# Nanobody substitutions against a cytochrome c domain-containing protein

Target, a cytochrome c domain-containing protein (possibly one domain of it): MKTITKYLCVFLFILFTSNEILAQESTWKAPESANDLKNPFSGNTLAANKGKMIFRQTCVLCHGMKGDGTGGGGVSLNPKPANFLSKRVKDESDGALFWKMSQGNPPMASYKDIFSEDQRWQLVTYIRVLENQQ

Starting nanobody, numbered sequentially like the target: QVQLVESGGGLVQAGDSLRLSCAASGRTFSINVMGWFRQAPGKERERVASILVEVGSADYADSVKGRFTISRDNAKRTLYLQMNTLKPEDTAVYYCAALVPVGRLYWGQGTQVTVSS

A model of the two together, with the target as the first chain:
Amino acid sequence: MKTITKYLCVFLFILFTSNEILAQESTWKAPESANDLKNPFSGNTLAANKGKMIFRQTCVLCHGMKGDGTGGGGVSLNPKPANFLSKRVKDESDGALFWKMSQGNPPMASYKDIFSEDQRWQLVTYIRVLENQQ
Amino acid sequence: QVQLVESGGGLVQAGDSLRLSCAASGRTFSINVMGWFRQAPGKERERVASILVEVGSADYADSVKGRFTISRDNAKRTLYLQMNTLKPEDTAVYYCAALVPVGRLYWGQGTQVTVSS
Repeated sequence: MKTITKYLCVFLFILFTSNEILAQESTWKAPESANDLKNPFSGNTLAANKGKMIFRQTCVLCHGMKGDGTGGGGVSLNPKPANFLSKRVKDESDGALFWKMSQGNPPMASYKDIFSEDQRWQLVTYIRVLENQQ
Repeated sequence: QVQLVESGGGLVQAGDSLRLSCAASGRTFSINVMGWFRQAPGKERERVASILVEVGSADYADSVKGRFTISRDNAKRTLYLQMNTLKPEDTAVYYCAALVPVGRLYWGQGTQVTVSS
């Protein structure tokens, strides 16, 4: 009886302390219609290099140099910046990614005004390069 | 916060040149991208040109390629738009925009450009 009581108290203490640290993940989903948007630059190395220039100036602060969601500007954000290397993001279509950066969802900004359609597709193309460099 | 003030607009003849300026003021944060937009009467605002501030890479709308040049003075947080071979179709209010970290976009109040034939 005394030994079981000790394990119960320790077990409850562990459960009590683990609830405060979990960061919220994004539940943001593109509409199904976004999957019909086709990347005109899929697999294009020149387009990916152009996307890299844009990514390093605008995305890295939050998404990190590797695109893993660990950028210093994202530390206090909720939901946290997406990890582009995750299976969830890898399973999203190019059209869904294009739609998300075009539309935005705070704290993620909308980029449709400042970046052309070609630039937004170049960004998607670079994200796929980051995913393939594992 | 960033404040943007455009200048250099006016009335010109078709074929003329104009140079727009956008002075950026504000404290303590970098500007990632700057751009020029325009809105003609009865039309939606459209992007004319943008520049990645750090590397200097520019992007242009097809309607202005070869005629307009976006540039920036590194010493004076000032954006320029050199507009050559102006056409009546270029008549619009021209707006400066600046993208700062965290993706916030700031706008100027605009300057009128009128191109008469």

All structures and changes in binding described here are computed predictions, not measurements.

## L99V and G103D

Problem: What do a shorter side chain and an added acid do in CDR3?

Solution: With L99V and G103D, the modelled interface deteriorates sharply. Originally, L99 rests against target Y111 and I114, while G103 grazes target A109 and Y111. Valine may fall short, or aspartate may crowd the loop, but the variant has no reliable pose to examine.

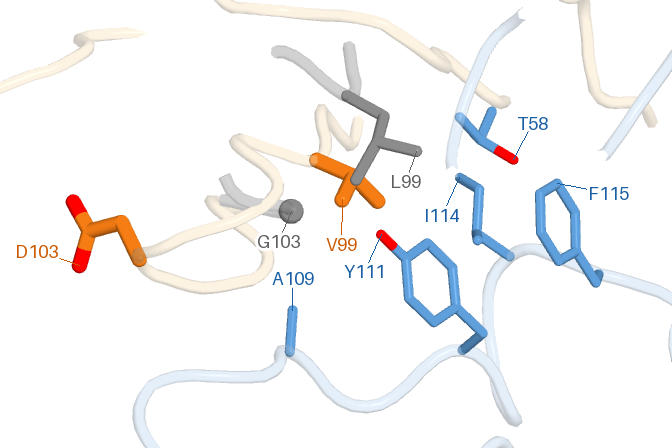
L99V and G103D near target A109, Y111 and I114, with old side chains gray, new ones orange and target residues blue. Dashes in these pictures mark polar contacts in a single prediction; some don't hold up in repeat predictions, and the text doesn't count them.

## L52W and G103V

Problem: How does extra bulk fare in CDR2 and CDR3?

Solution: L52W and G103V make the modelled interface deteriorate severely. The original L52 lies against M53 and I54 in a target helix. Either larger side chain could cause crowding, though the variant's placement is too uncertain to tell.

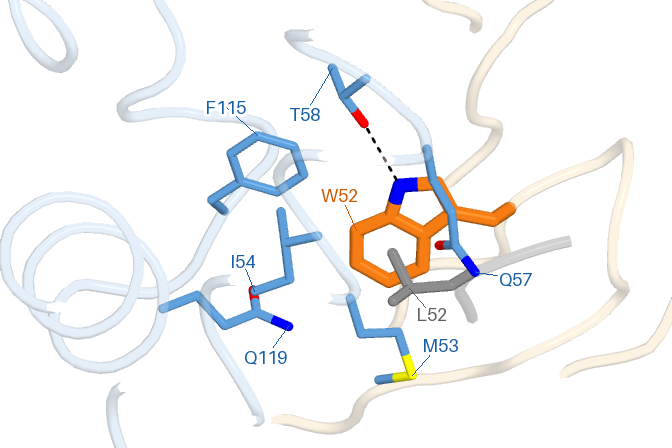
L52W beside target M53, I54, Q57 and F115.

## E54R, V55I and L99F

Problem: What follows from reversing a CDR2 charge and enlarging two hydrophobic residues?

Solution: Under E54R, V55I and L99F, the modelled interface deteriorates greatly. In the starting design, E54 touches target Q57 and hydrogen-bonds to it through the backbone, with V55 just brushing it. No dependable pose emerges, so the cause stays open.

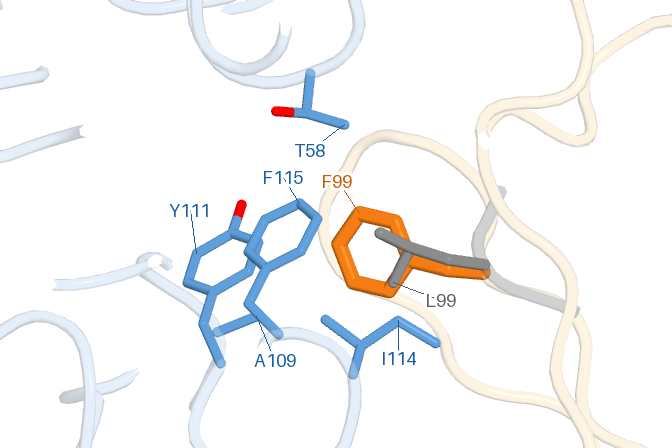
L99F near target Y111, I114 and F115.

## L105K

Problem: What happens when a CDR3 leucine becomes positively charged?

Solution: L105K improves the modelled interface. Leucine leans on target I114, whereas lysine hydrogen-bonds to the backbone of target S110, probably because its long chain brings an amino group within reach of that loop. Binder N32, L52 and V55 also gain contact with target T58, Q57 and M53, respectively. This variant becomes the working design.

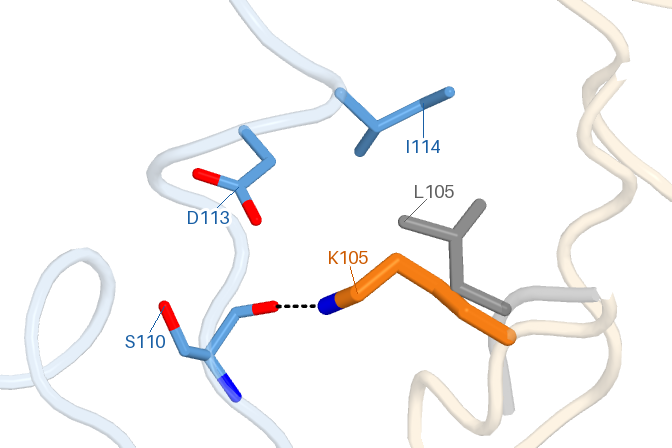
L105K beside target S110, D113 and I114.

## P101V and G103K

Problem: What comes of replacing CDR3's proline and glycine?

Solution: The modelled interface deteriorates steeply with P101V and G103K. Position 101 trades target L61 for T58. The working design's G103 makes a backbone hydrogen bond to target Y111, but lysine finds no lasting partner, and binder V102 loses its backbone bond to target A109. Proline and glycine both shape loops, so either replacement may distort CDR3.

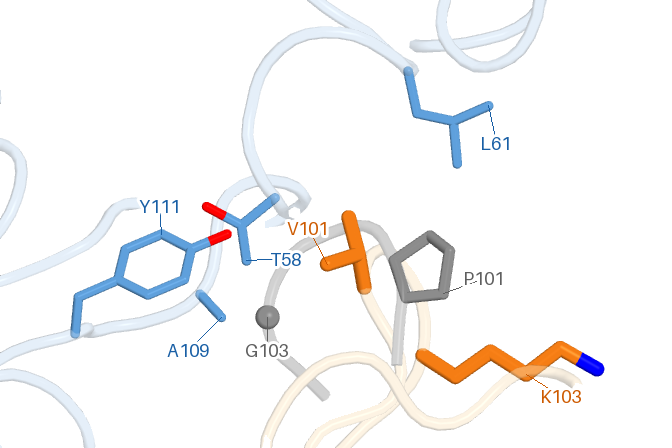
P101V and G103K near target T58, L61, A109 and Y111.

## N32S and L52G

Problem: What is the effect of trimming side chains in CDR1 and CDR2?

Solution: After N32S and L52G, the modelled interface deteriorates drastically. In the working design, N32 hydrogen-bonds to the target's Q57 backbone and touches T58, while L52 covers target M53, I54 and Q57. Glycine would leave that surface bare, a plausible but unisolated reason why the variant cannot be placed reliably.

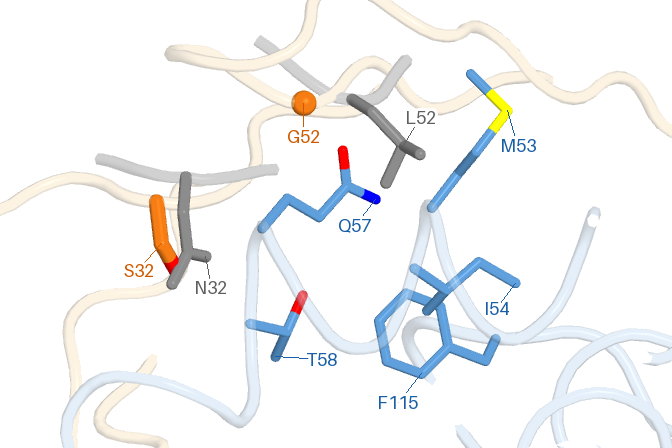
L52G and N32S near target M53, I54, Q57 and T58.

## N32A, S50T and V102L

Problem: How do modest changes across all three CDRs combine?

Solution: Together, N32A, S50T and V102L improve the modelled interface. A32 gives up the hydrogen bond to target Q57, and T50, like serine, only skims target I114 and Q119. L102 exchanges a backbone bond with target A109 for packing against target L61 and C62, while binder G103 loses its bond to target Y111.

The new hydrophobic contact may outweigh these losses, although no substitution can be credited individually. All three enter the working design.

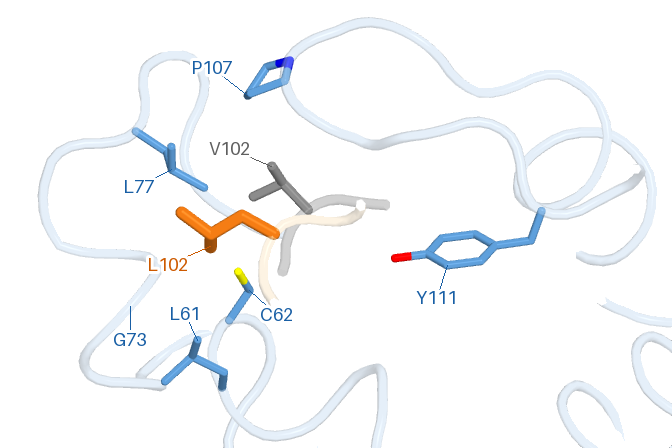
V102L beside target L61, C62 and G73.

## L52F and G103L

Problem: What do a ring in CDR2 and a leucine in CDR3 bring?

Solution: Combining L52F with G103L, the modelled interface deteriorates heavily. F52 keeps target I54 and reaches Q57 and F115 but leaves M53. L103 finds no stable contact where glycine grazes target A109 and Y111. Binder V33 loses target F115, and binder E54 loses its bond to target Q57. The recurring replacement of G103 is a suspect, though not an isolated one.

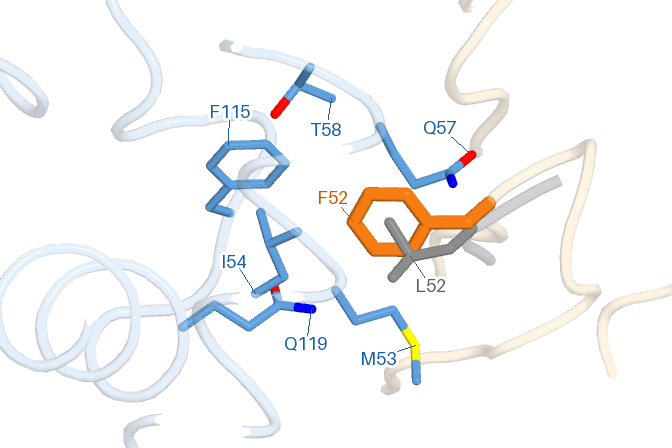
L52F among target M53, I54, Q57 and F115.

## V55I and L99F

Problem: How do these two enlargements behave without E54R?

Solution: V55I and L99F cause the modelled interface to deteriorate. I55 sits more fully against target M53 and Q57, and binder L102 gains target L77. However, F99 loses target Y111, and binder F37 and L52 separate from target I114 and M53, respectively. The rigid ring may fit less well than leucine.

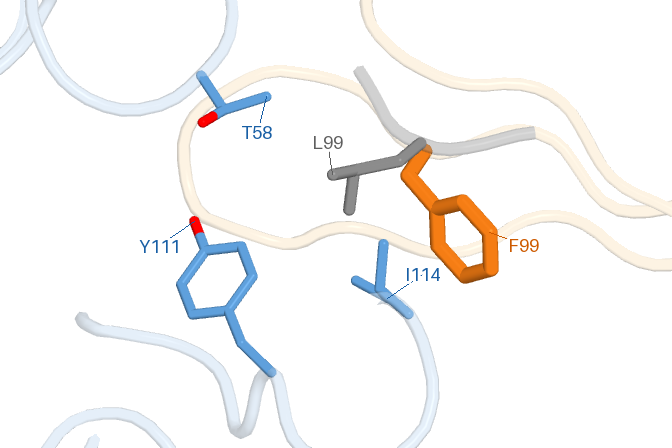
L99F near target T58, Y111 and I114.

## L99I and G103Y

Problem: What results from a leucine isomer and a new aromatic residue in CDR3?

Solution: The modelled interface deteriorates markedly under L99I and G103Y. Y103 settles against target A109 and Y111, but I99 loses target Y111, and binder V33 and F37 both lose target I114. The local gain may come at the cost of how the whole nanobody sits.

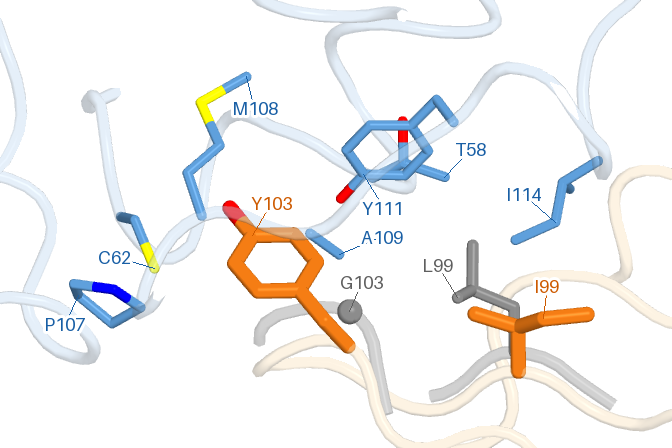
G103Y and L99I near target A109, Y111 and I114.

## L52D

Problem: What does a negative charge do at CDR2 position 52?

Solution: L52D alone makes the modelled interface deteriorate sharply, leaving no trustworthy pose. Leucine faces the hydrophobic target residues M53 and I54. Aspartate would have to shed water to sit there, which suggests this position needs a nonpolar side chain.

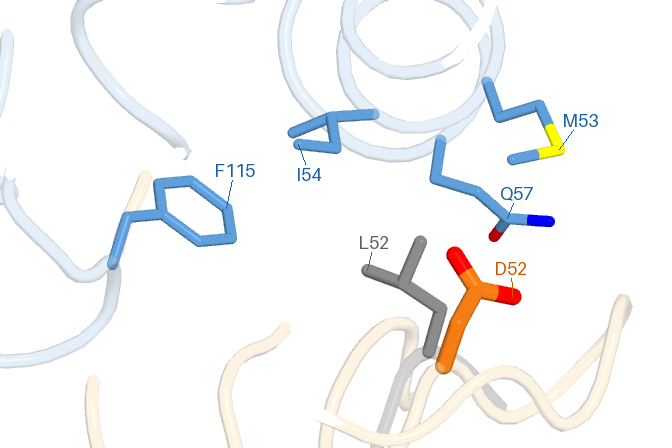
L52D near target M53, I54 and F115.

## V55P

Problem: How does a proline affect CDR2?

Solution: With V55P, the modelled interface is essentially unchanged. Proline rests on target M53, which valine only brushes, and binder A32 gains contact with target Q57. These additions apparently count for little, and the working design keeps valine.

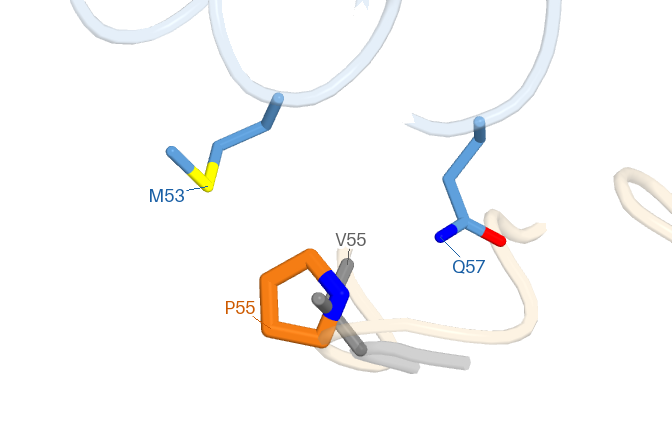
V55P beside target M53 and Q57.

## L52F and P101A

Problem: What happens when phenylalanine at 52 accompanies alanine at 101?

Solution: The modelled interface improves with L52F and P101A. F52 retains target M53 and I54 and extends to Q57, T58 and F115, while binder V55 gains target M53. A101 only grazes target T58 and L61, where proline presses against L61. Binder E54 loses target Q57, and binder V33 loses target F115.

The ring's broader coverage is a plausible benefit, but P101A may contribute. The contrast with the earlier L52F variant casts more suspicion on G103L. Both new substitutions join the working design.

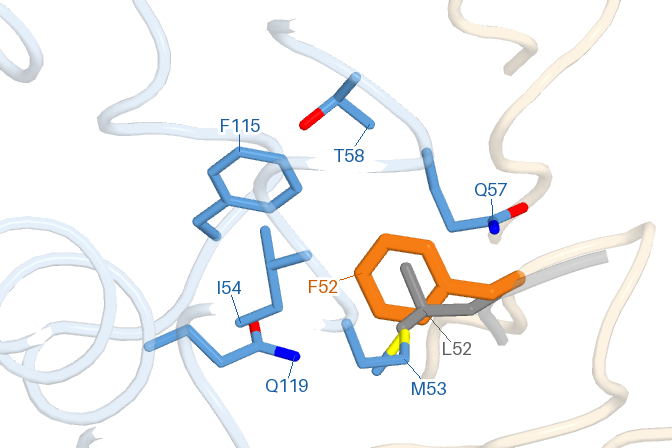
L52F among target M53, I54, Q57, T58 and F115.

## K105L

Problem: What does restoring leucine at CDR3 position 105 do?

Solution: On reverting with K105L, the modelled interface deteriorates. In the working design, lysine hydrogen-bonds to the target's S110 backbone, forms a salt bridge with target D113 and lies along D113 and I114. Leucine can make neither polar interaction and hardly reaches these residues. That loss probably outweighs binder L99's renewed contact with target I114.

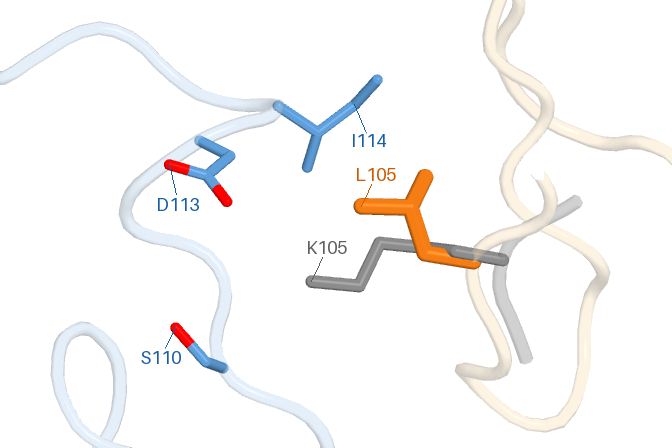
K105L beside target S110, D113 and I114.

## L102N

Problem: How does a polar residue compare with leucine at CDR3 position 102?

Solution: L102N leaves the modelled interface about level. Leucine now nestles against target L61 and G73, whereas asparagine just brushes L61, and binder F52 also loses target T58. These contacts do not explain the even result, which cautions against crediting V102L for the earlier gain. The working design keeps leucine.

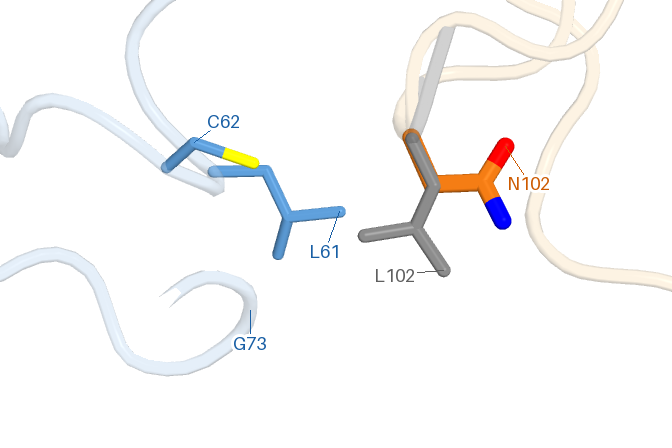
L102N near target L61, C62 and G73.

## V33S, E54Y and L102N

Problem: What do further substitutions in CDR1 and CDR2 add to L102N?

Solution: With V33S, E54Y and L102N, the modelled interface deteriorates severely, and no credible pose remains. The working design's V33 sits against target I114, while E54 scarcely meets target Q57. Since L102N alone makes little difference, the polar serine, the bulky tyrosine or the combination is the likelier cause.

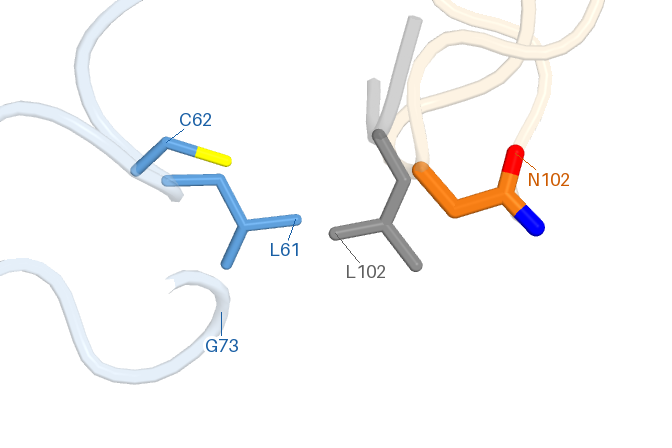
L102N near target L61, C62 and G73, with the variant laid onto the earlier design's pose.

## The final design

The best design carries N32A, S50T, L52F, P101A, V102L and L105K. Its modelled interface improves greatly on the starting one and is predicted with confidence.

Final sequence: QVQLVESGGGLVQAGDSLRLSCAASGRTFSIAVMGWFRQAPGKERERVATIFVEVGSADYADSVKGRFTISRDNAKRTLYLQMNTLKPEDTAVYYCAALVALGRKYWGQGTQVTVSS

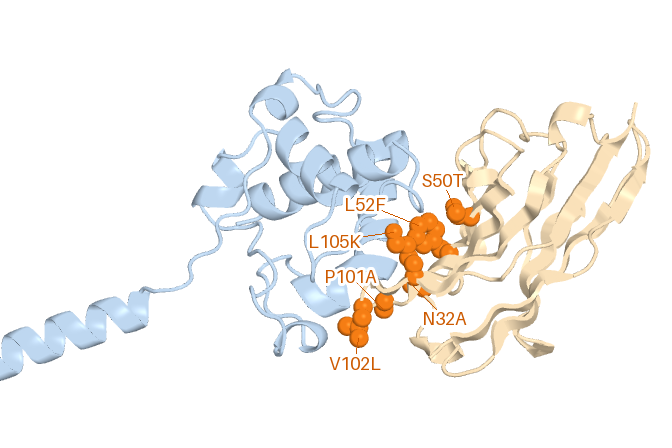
The final complex, with the target pale blue, the binder pale orange and side chains that differ from the start as orange spheres.

## What this target wants

The predictions favor lysine at binder position 105, reaching target D113 and the S110 backbone. They also favor a sizeable hydrophobic residue at 52, with phenylalanine covering target M53, I54, Q57, T58 and F115 in the best design. Aspartate there is disfavored even alone, while glycine and tryptophan appear only in much poorer combinations.

The favored design keeps hydrophobic V33 and F37 against target I114, and L99 against target Y111. Binder R47 and D59 meet target S116 and Q119, but their preferences are untested. Positions 55 and 102 look more permissive, accepting proline and asparagine, respectively.

Finally, the predictions favor leaving L99 and G103 alone: the modelled interface deteriorates in every variant that replaces either, although neither is ever changed by itself.